Side chains at the interface of a minibinder and a DUF2171 protein

A small alanine on a strand of the target, with binder phenylalanines resting against it, was the most distinctive residue of this site. The target was a DUF2171 domain-containing protein from Pseudomonadota, and the binder a helical miniprotein of 73 residues. Every structure and every effect on binding described here was predicted by computation rather than measured.

Target sequence: MIDKTKIEEHAEIVGSCGNHVGTVDHVEGDFIKLTRDDSADGKHHYLPISALADIQPGRVITTMNHKAALSLLQDTPESGAGGFAAV

Starting binder: SLILMKNYRDQKRVLREIFDRVFNNPNVTFEEVIDEIRRRGGGPEFIRVIREEFPDLSEAFLRVLERRLREGS

A model of the two together, with the target as the first chain:
Amino acid sequence: MIDKTKIEEHAEIVGSCGNHVGTVDHVEGDFIKLTRDDSADGKHHYLPISALADIQPGRVITTMNHKAALSLLQDTPESGAGGFAAV
Amino acid sequence: SLILMKNYRDQKRVLREIFDRVFNNPNVTFEEVIDEIRRRGGGPEFIRVIREEFPDLSEAFLRVLERRLREGS
């Protein structure tokens, strides 16, 4: 069970493969807001907390590889809002 | 070791089904993955087979998975 209060600002988000997904800005509801540093479009994106396997000091690990995790990123912190999830 | 040899191909097939369908599926939580492995008779010893079958998984992820399989309900 994921305890979202353990998610630290600036923690690195990695996939199950160990590759970089993004960096935590802060938690917003049931989503992690990522910093813009990892965004090609200069916007903050959101990762659902339901995609996490573990929260560690300075690191968050998703259940899926980094490509799949990146495809989950949404422009808003709302369930079902992501464009890639529609397919 | 003899039992591992007989069960290895079945474990491999079961793990492939679980990983392809569950690990990369955003609608499935990590807890559900753990529960499915256990339901299929798997435990922390599965980590050896998982490491071999899915070399793209990081050691950090494998340690999390092993811990959860050991600690479970």
């Amino acid at each position: 069970m994921i305890d979202k209060t353990k998610i630290e600002e600036h923690a690195e988000i990695v996939g199950s493969c160990g590759n970089h997904v993004g960096t935590v800005d802060h938690v917003e509801g049931d989503f992690i807001k990522l910093t813009r540093d990892d965004s090609a479009d200069g916007k903050h994106h959101y990762l659902p907390i339901s995609a996490l396997a573990d929260i560690q000091p300075g690191r968050v690990i998703t259940t899926m590889n980094h490509k799949a995790a990146l495809s989950l990123l949404q422009d808003t912190p709302e369930s079902g809002a992501g464009g890639f999830a529609a397919v | 070791s003899l039992i591992l040899m007989k069960n290895y191909r079945d474990q491999k097939r079961v793990l492939r089904e679980i990983f392809d369908r569950v690990f990369n599926n955003p609608n499935v939580t990590f807890e559900e993955v753990i529960d499915e492995i256990r339901r299929r008779g798997g435990g922390p010893e599965f980590i050896r087979v998982i490491r071999e079958e899915f070399p793209d998984l990081s050691e950090a992820f494998l340690r999390v998975l092993e811990r959860r399989l050991r600690e479970g309900s």

All swaps were in the binder. Each variant was made from the reference, meaning the best design so far, and compared with it. The starting binder was the first reference.

Glu31Asp shortened a glutamate in helix 2 that lay against target Met1 and hydrogen-bonded to its backbone. The variant ranked level with the reference and was not kept. Aspartate retained the hydrogen bond without the packing, which suggested that the packing mattered little.

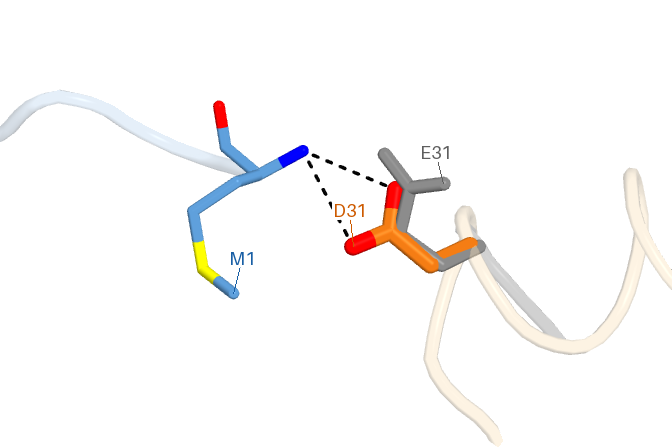
Glu31Asp beside target Met1, with the old side chain in gray, the new one in orange and the target in blue. Here and below, any dashes link polar atoms that lie close in one sampled model; the text counts only contacts that most of the models share.

Val64Ser replaced a valine in helix 4 that rested on target Asp54. The predicted loss was large, and the binder could not be placed reliably on the target. A small polar serine probably lacked the nonpolar surface needed to cover this strand.

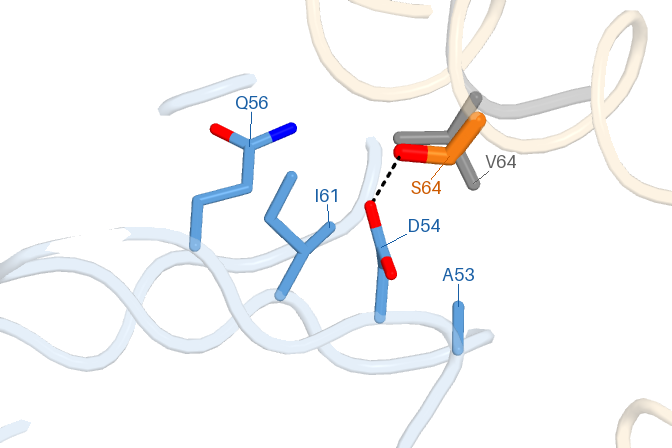
Val64Ser with target Ala53, Asp54, Gln56 and Ile61.

Thr29Leu + Glu31Phe + Phe61Val changed a loop threonine grazing target Ser50, the glutamate on target Met1, and a helix 4 ring covering target Ser16, Ala53 and Thr63. This variant ranked far lower and had no dependable binding geometry. Removing the ring may have left a hollow, though no swap could be blamed individually.

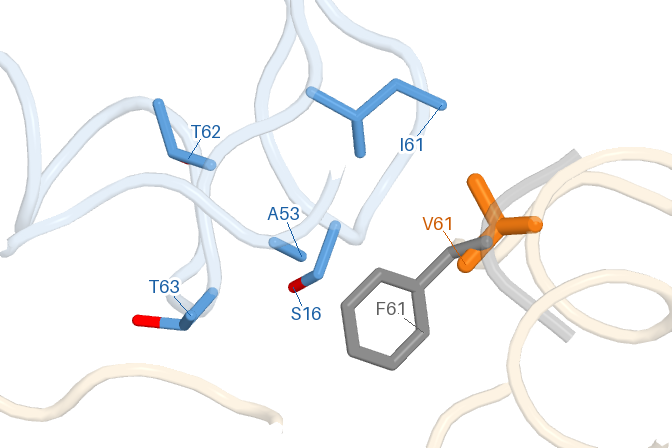
Phe61Val, overlaid on the reference pose, with target Ser16, Ala53, Ile61 and Thr63.

Ala60Asp put a charge in helix 4, where alanine had only brushed target Arg59 and Ile61. Predicted binding was about the same, and alanine stayed. The aspartate formed a salt bridge with target Arg59, but such pairs often repay little more than the cost of shedding water.

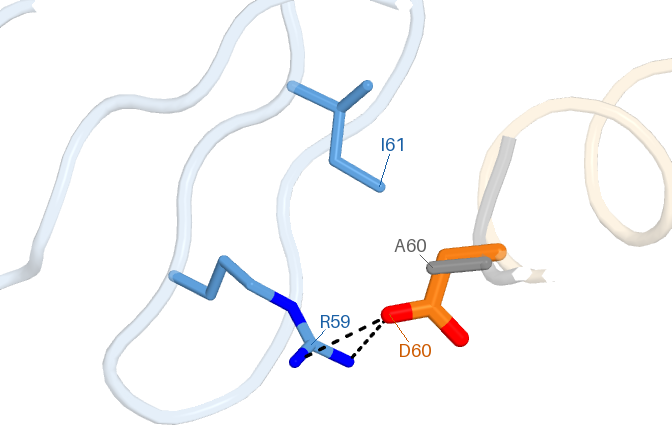
Ala60Asp with target Arg59 and Ile61.

Asp56Met replaced a loop aspartate in marginal contact with target Ser16 and Cys17. It underperformed badly in silico, leaving the bound arrangement uncertain. So light a contact did not explain the loss. The aspartate may have shaped the loop that held binder Leu57 and Ser58 against target Ser16.

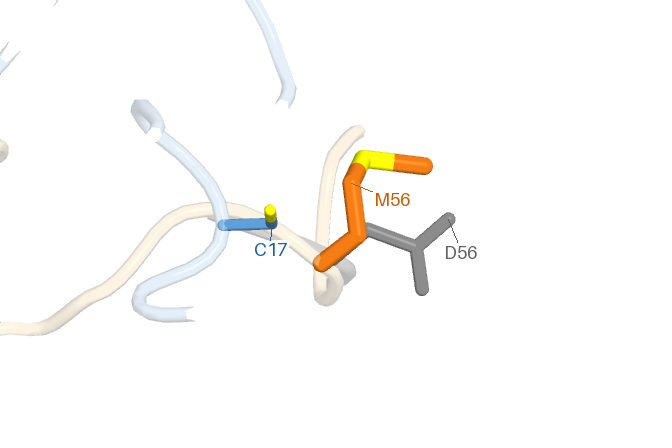
Asp56Met, overlaid on the reference pose, near target Cys17.

Asn27Gly + Glu31Asp + Gly72Pro altered two loop residues that made no lasting target contact, along with the glutamate on target Met1. The combination outperformed the reference in silico and replaced it, so all three swaps were carried forward. Gly27 and Pro72 also lacked lasting contacts, and Asp31 only skimmed target Met1. Since Glu31Asp alone had been neutral, an effect on loop conformation was plausible, but neither loop swap was isolated.

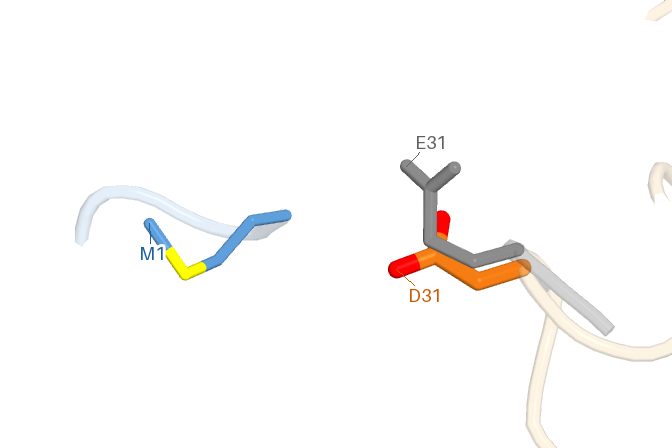
Glu31Asp, from the triple swap, beside target Met1.

Phe30Leu removed an aromatic ring in helix 2 that sat on target Ala53 and Thr63. The variant was predicted to bind far worse. Leucine reached the same residues, so the shape of the contact probably mattered, with a branched side chain fitting less closely than a flat ring.

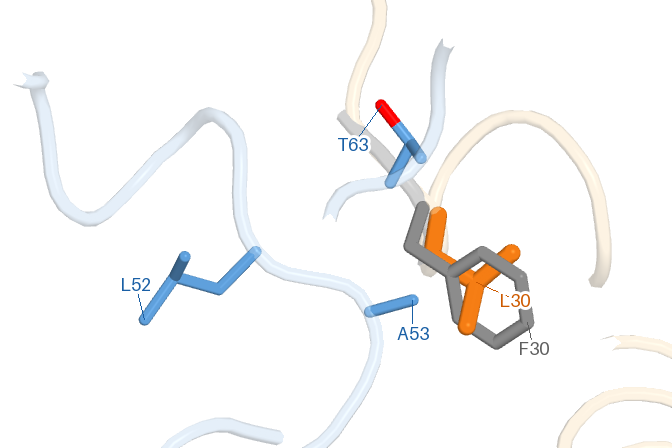
Phe30Leu with target Leu52, Ala53 and Thr63.

Asp31Ala trimmed the aspartate that skimmed target Met1. The ranking hardly moved, and Asp31 remained. Alanine made no persistent target contact, suggesting that an acidic group was dispensable here.

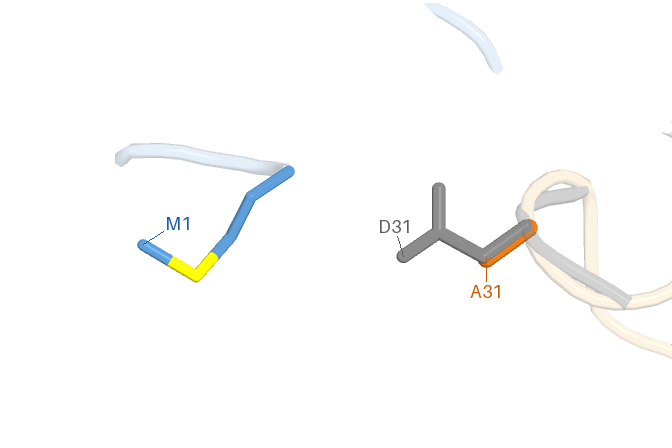
Asp31Ala beside target Met1.

Gly27Leu + Ser58Lys + Val64Lys changed the noncontacting glycine, a loop serine that hydrogen-bonded to the backbone of target Ser16 and touched target Cys17, and the valine on target Asp54. A large predicted loss followed, with no trustworthy model of the complex. Long, charged lysines may have suited these close contacts poorly, but the three effects could not be separated.

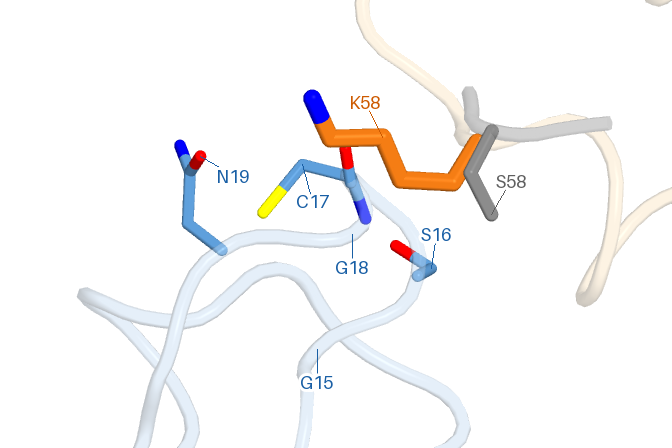
Ser58Lys, overlaid on the reference pose, with target Gly15 through Asn19.

Ser1Phe + Gly27Asp + Asp31Glu replaced two residues without stable target contacts and the aspartate near target Met1. The variant ranked much lower. Glu31 regained its hydrogen bond to the backbone of target Met1, yet the binder shifted on the target. Position 31 had been tolerant, so suspicion fell on the other swaps, without singling out either.

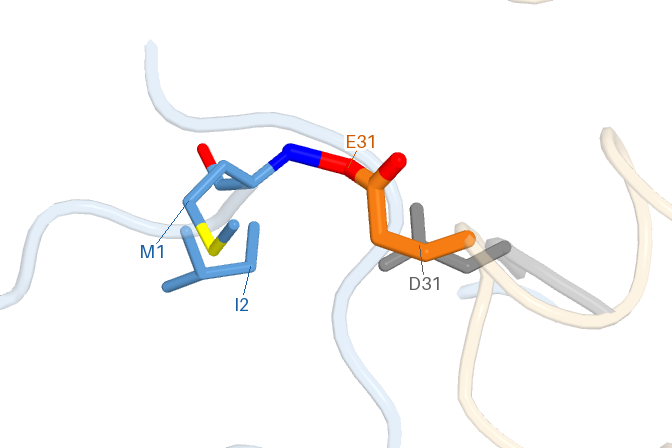
Asp31Glu with target Met1 and Ile2.

Val64Tyr put a large aromatic group in place of the valine on target Asp54. Predicted binding was far worse, and no convincing placement emerged. Together with the serine result, this suggested a space suited to a compact nonpolar side chain.

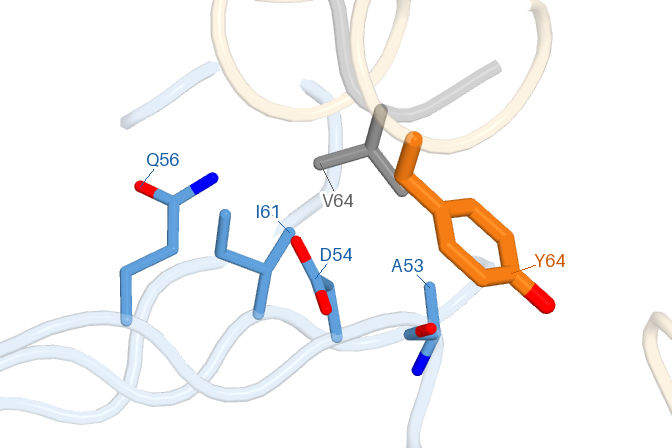
Val64Tyr with target Ala53, Asp54, Gln56 and Ile61.

Phe30Gln exchanged the ring on target Ala53 and Thr63 for a flexible amide. It underperformed by a wide margin in silico, and the binder's position became uncertain. An amide needs hydrogen-bond partners when buried, and the methyl groups of this patch probably made poor surroundings for it.

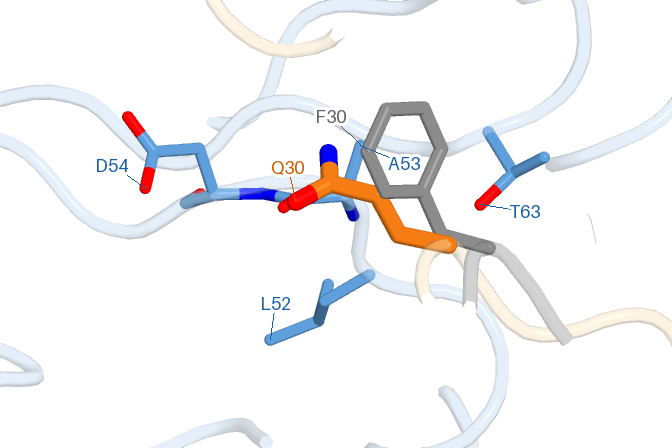
Phe30Gln, overlaid on the reference pose, with target Leu52, Ala53, Asp54 and Thr63.

Ala60Tyr enlarged the alanine that brushed target Arg59 and Ile61. The result was a large predicted loss. Tyrosine lay against target Arg59 and hydrogen-bonded to it, and binder Arg63 no longer sat near that like charge. These seemingly favorable changes did not explain the outcome, although the ring's bulk might have disturbed the seating of helix 4.

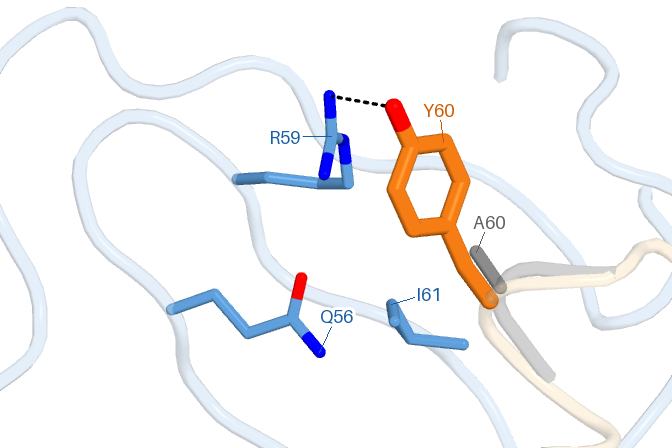
Ala60Tyr with target Gln56, Arg59 and Ile61.

Gly27Val added a branched side chain at a loop position with no regular target contact. It ranked far below the reference. Valine made no regular contact either, which pointed to the binder's own backbone. Glycine can adopt angles that strain other residues, and a loop needing them would fit all the variants at this position.

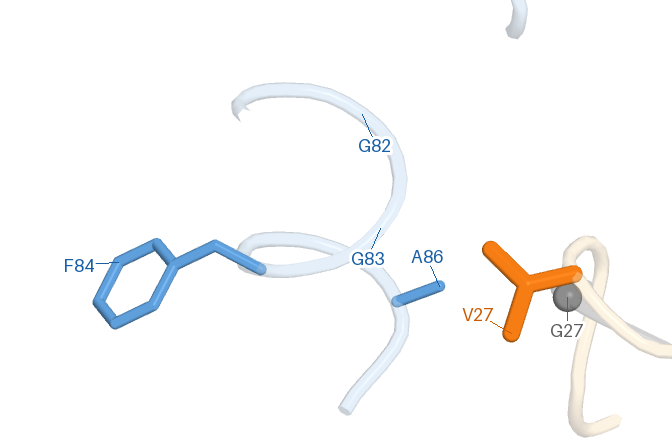
Gly27Val with target Gly82, Gly83, Phe84 and Ala86.

Phe23Asp replaced a helix 1 ring that only grazed target Asn65 and Ala68. This brought a predicted gain, and the variant became the reference. Asp23 nestled against target Asn65 and hydrogen-bonded to both its backbone and its side chain, while binder Phe30 gained a backbone hydrogen bond to target Thr63. A carboxylate, being a good acceptor, probably suited this polar loop better than a loosely placed ring.

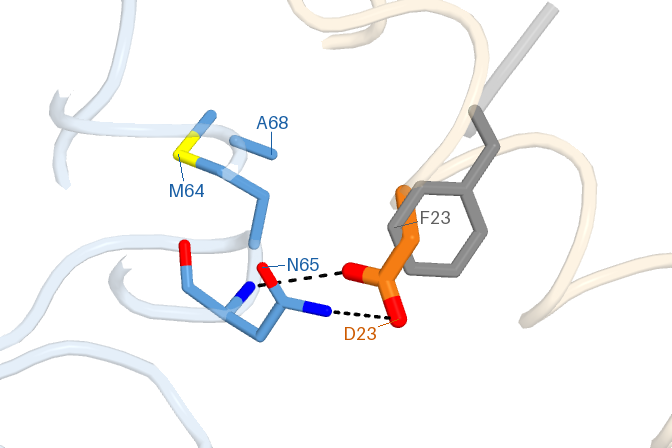
Phe23Asp with target Met64, Asn65 and Ala68.

Phe30Trp enlarged the residue that covered target Ala53 and Thr63 and made a backbone hydrogen bond to the latter. The variant was predicted to bind much worse. The binder shifted, and tryptophan kept only the packing on target Thr63. Binder Val22 left target Thr63 and Met64, and binder Asp23 lost its bond to the backbone of target Asn65. The larger ring apparently could not fit without displacing its neighbors.

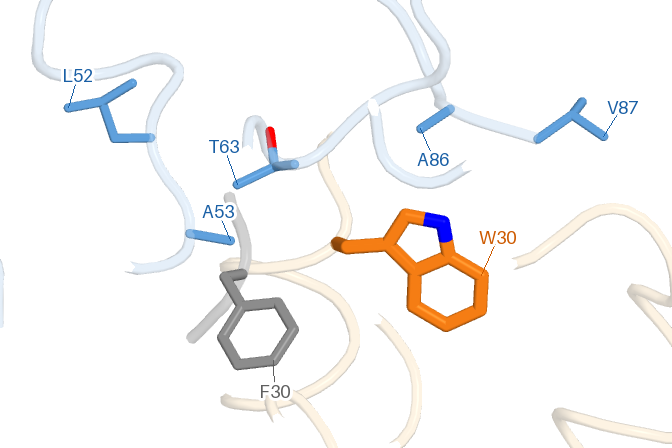
Phe30Trp with target Leu52, Ala53, Thr63, Ala86 and Val87.

Asp23Ser + Pro26Gln + Val64Tyr changed the aspartate bonded to target Asn65, a loop proline on target Leu72, and the valine now on target Ala53 and Asp54. It ranked far lower. In a shifted complex, Ser23 had no lasting contact, Gln26 brushed target Gly83 through Ala85, and binder Phe30 traded target Ala53 for Val87. Tyr64 kept the valine's partners and hydrogen-bonded to the backbone of target Ala53. Its earlier loss as a single swap made it a likely contributor.

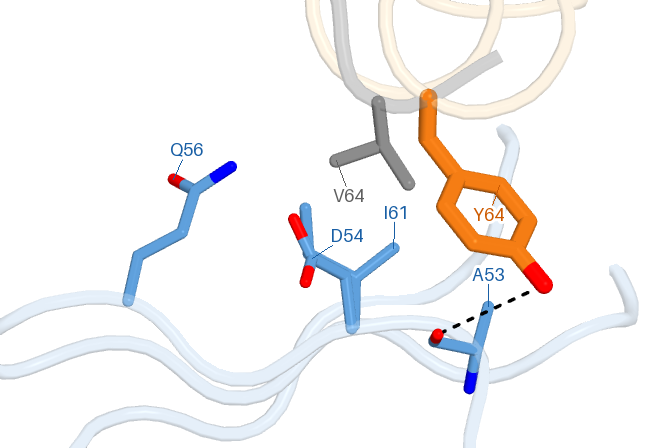
Val64Tyr, from the triple swap, with target Ala53, Asp54, Gln56 and Ile61.

Ala60Ser added a hydroxyl to the alanine at the edge of target Arg59 and Ile61. There was no clear predicted change, and the reference stood. Serine hydrogen-bonded to target Arg59 and binder Arg68 met target Met1, while binder Val64 lost target Ala53. These small changes may have offset one another.

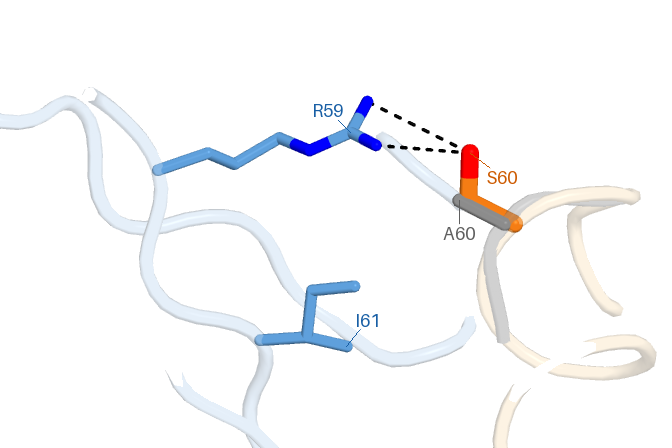
Ala60Ser with target Arg59 and Ile61.

Val22Leu + Ala60Gln + Phe61Asn altered a helix 1 valine on target Thr63 and Met64, the alanine near target Arg59 and Ile61, and the ring spanning target Ser16, Ala53, Ile61 and Thr63. The variant underperformed heavily in silico and yielded no reliable complex. Loss of the ring was a plausible cause, but Phe61 was never swapped alone.

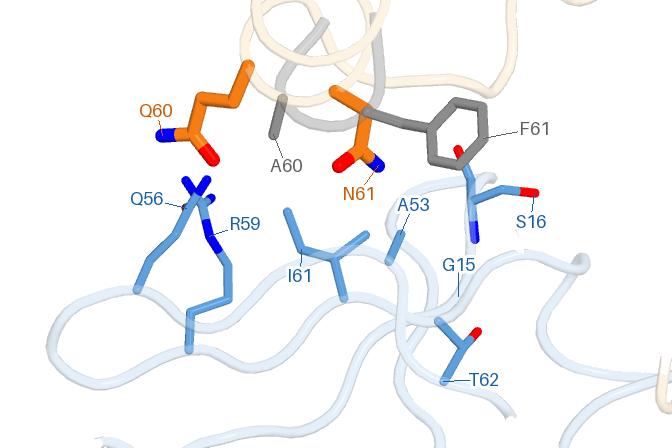
Phe61Asn and Ala60Gln, overlaid on the reference pose, with target Ser16, Ala53, Arg59 and Ile61.

The best design overall carried Phe23Asp + Asn27Gly + Glu31Asp + Gly72Pro. It ranked far higher than the starting binder, and its interface was predicted with confidence.

Final binder: SLILMKNYRDQKRVLREIFDRVDNNPGVTFDEVIDEIRRRGGGPEFIRVIREEFPDLSEAFLRVLERRLREPS

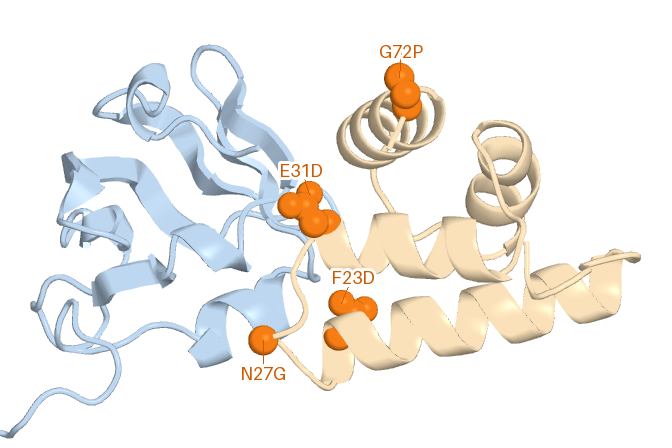
The final complex, with the target in pale blue, the binder in pale orange and side chains that differ from the start as orange spheres.

For this target, the predictions favored a closely fitted nonpolar center over target Ala53 and Thr63. Binder position 30 called for phenylalanine over leucine, glutamine or tryptophan, and position 64 for valine over serine or tyrosine. Binder Phe61 also appeared important, though only combined swaps supported this. Binder Val22, Pro26 and Leu57 supplied the surrounding packing.

Around that center, the predictions favored aspartate at binder position 23, accepting hydrogen bonds from target Asn65. The best design also kept binder Ser58 bonded to the backbone of target Ser16 and binder Arg67 paired with target Asp54, although neither was tested alone. Binder Gly27 and Asp56 were worth retaining despite little or no target contact, perhaps for loop shape. Position 31 accepted glutamate, aspartate or alanine, and position 60 accepted alanine, serine or aspartate. The changes to avoid, by these predictions, were larger rings at binder positions 30, 60 and 64, smaller or polar replacements in the center, and hydrophobic replacements for the loop residues Gly27 and Asp56.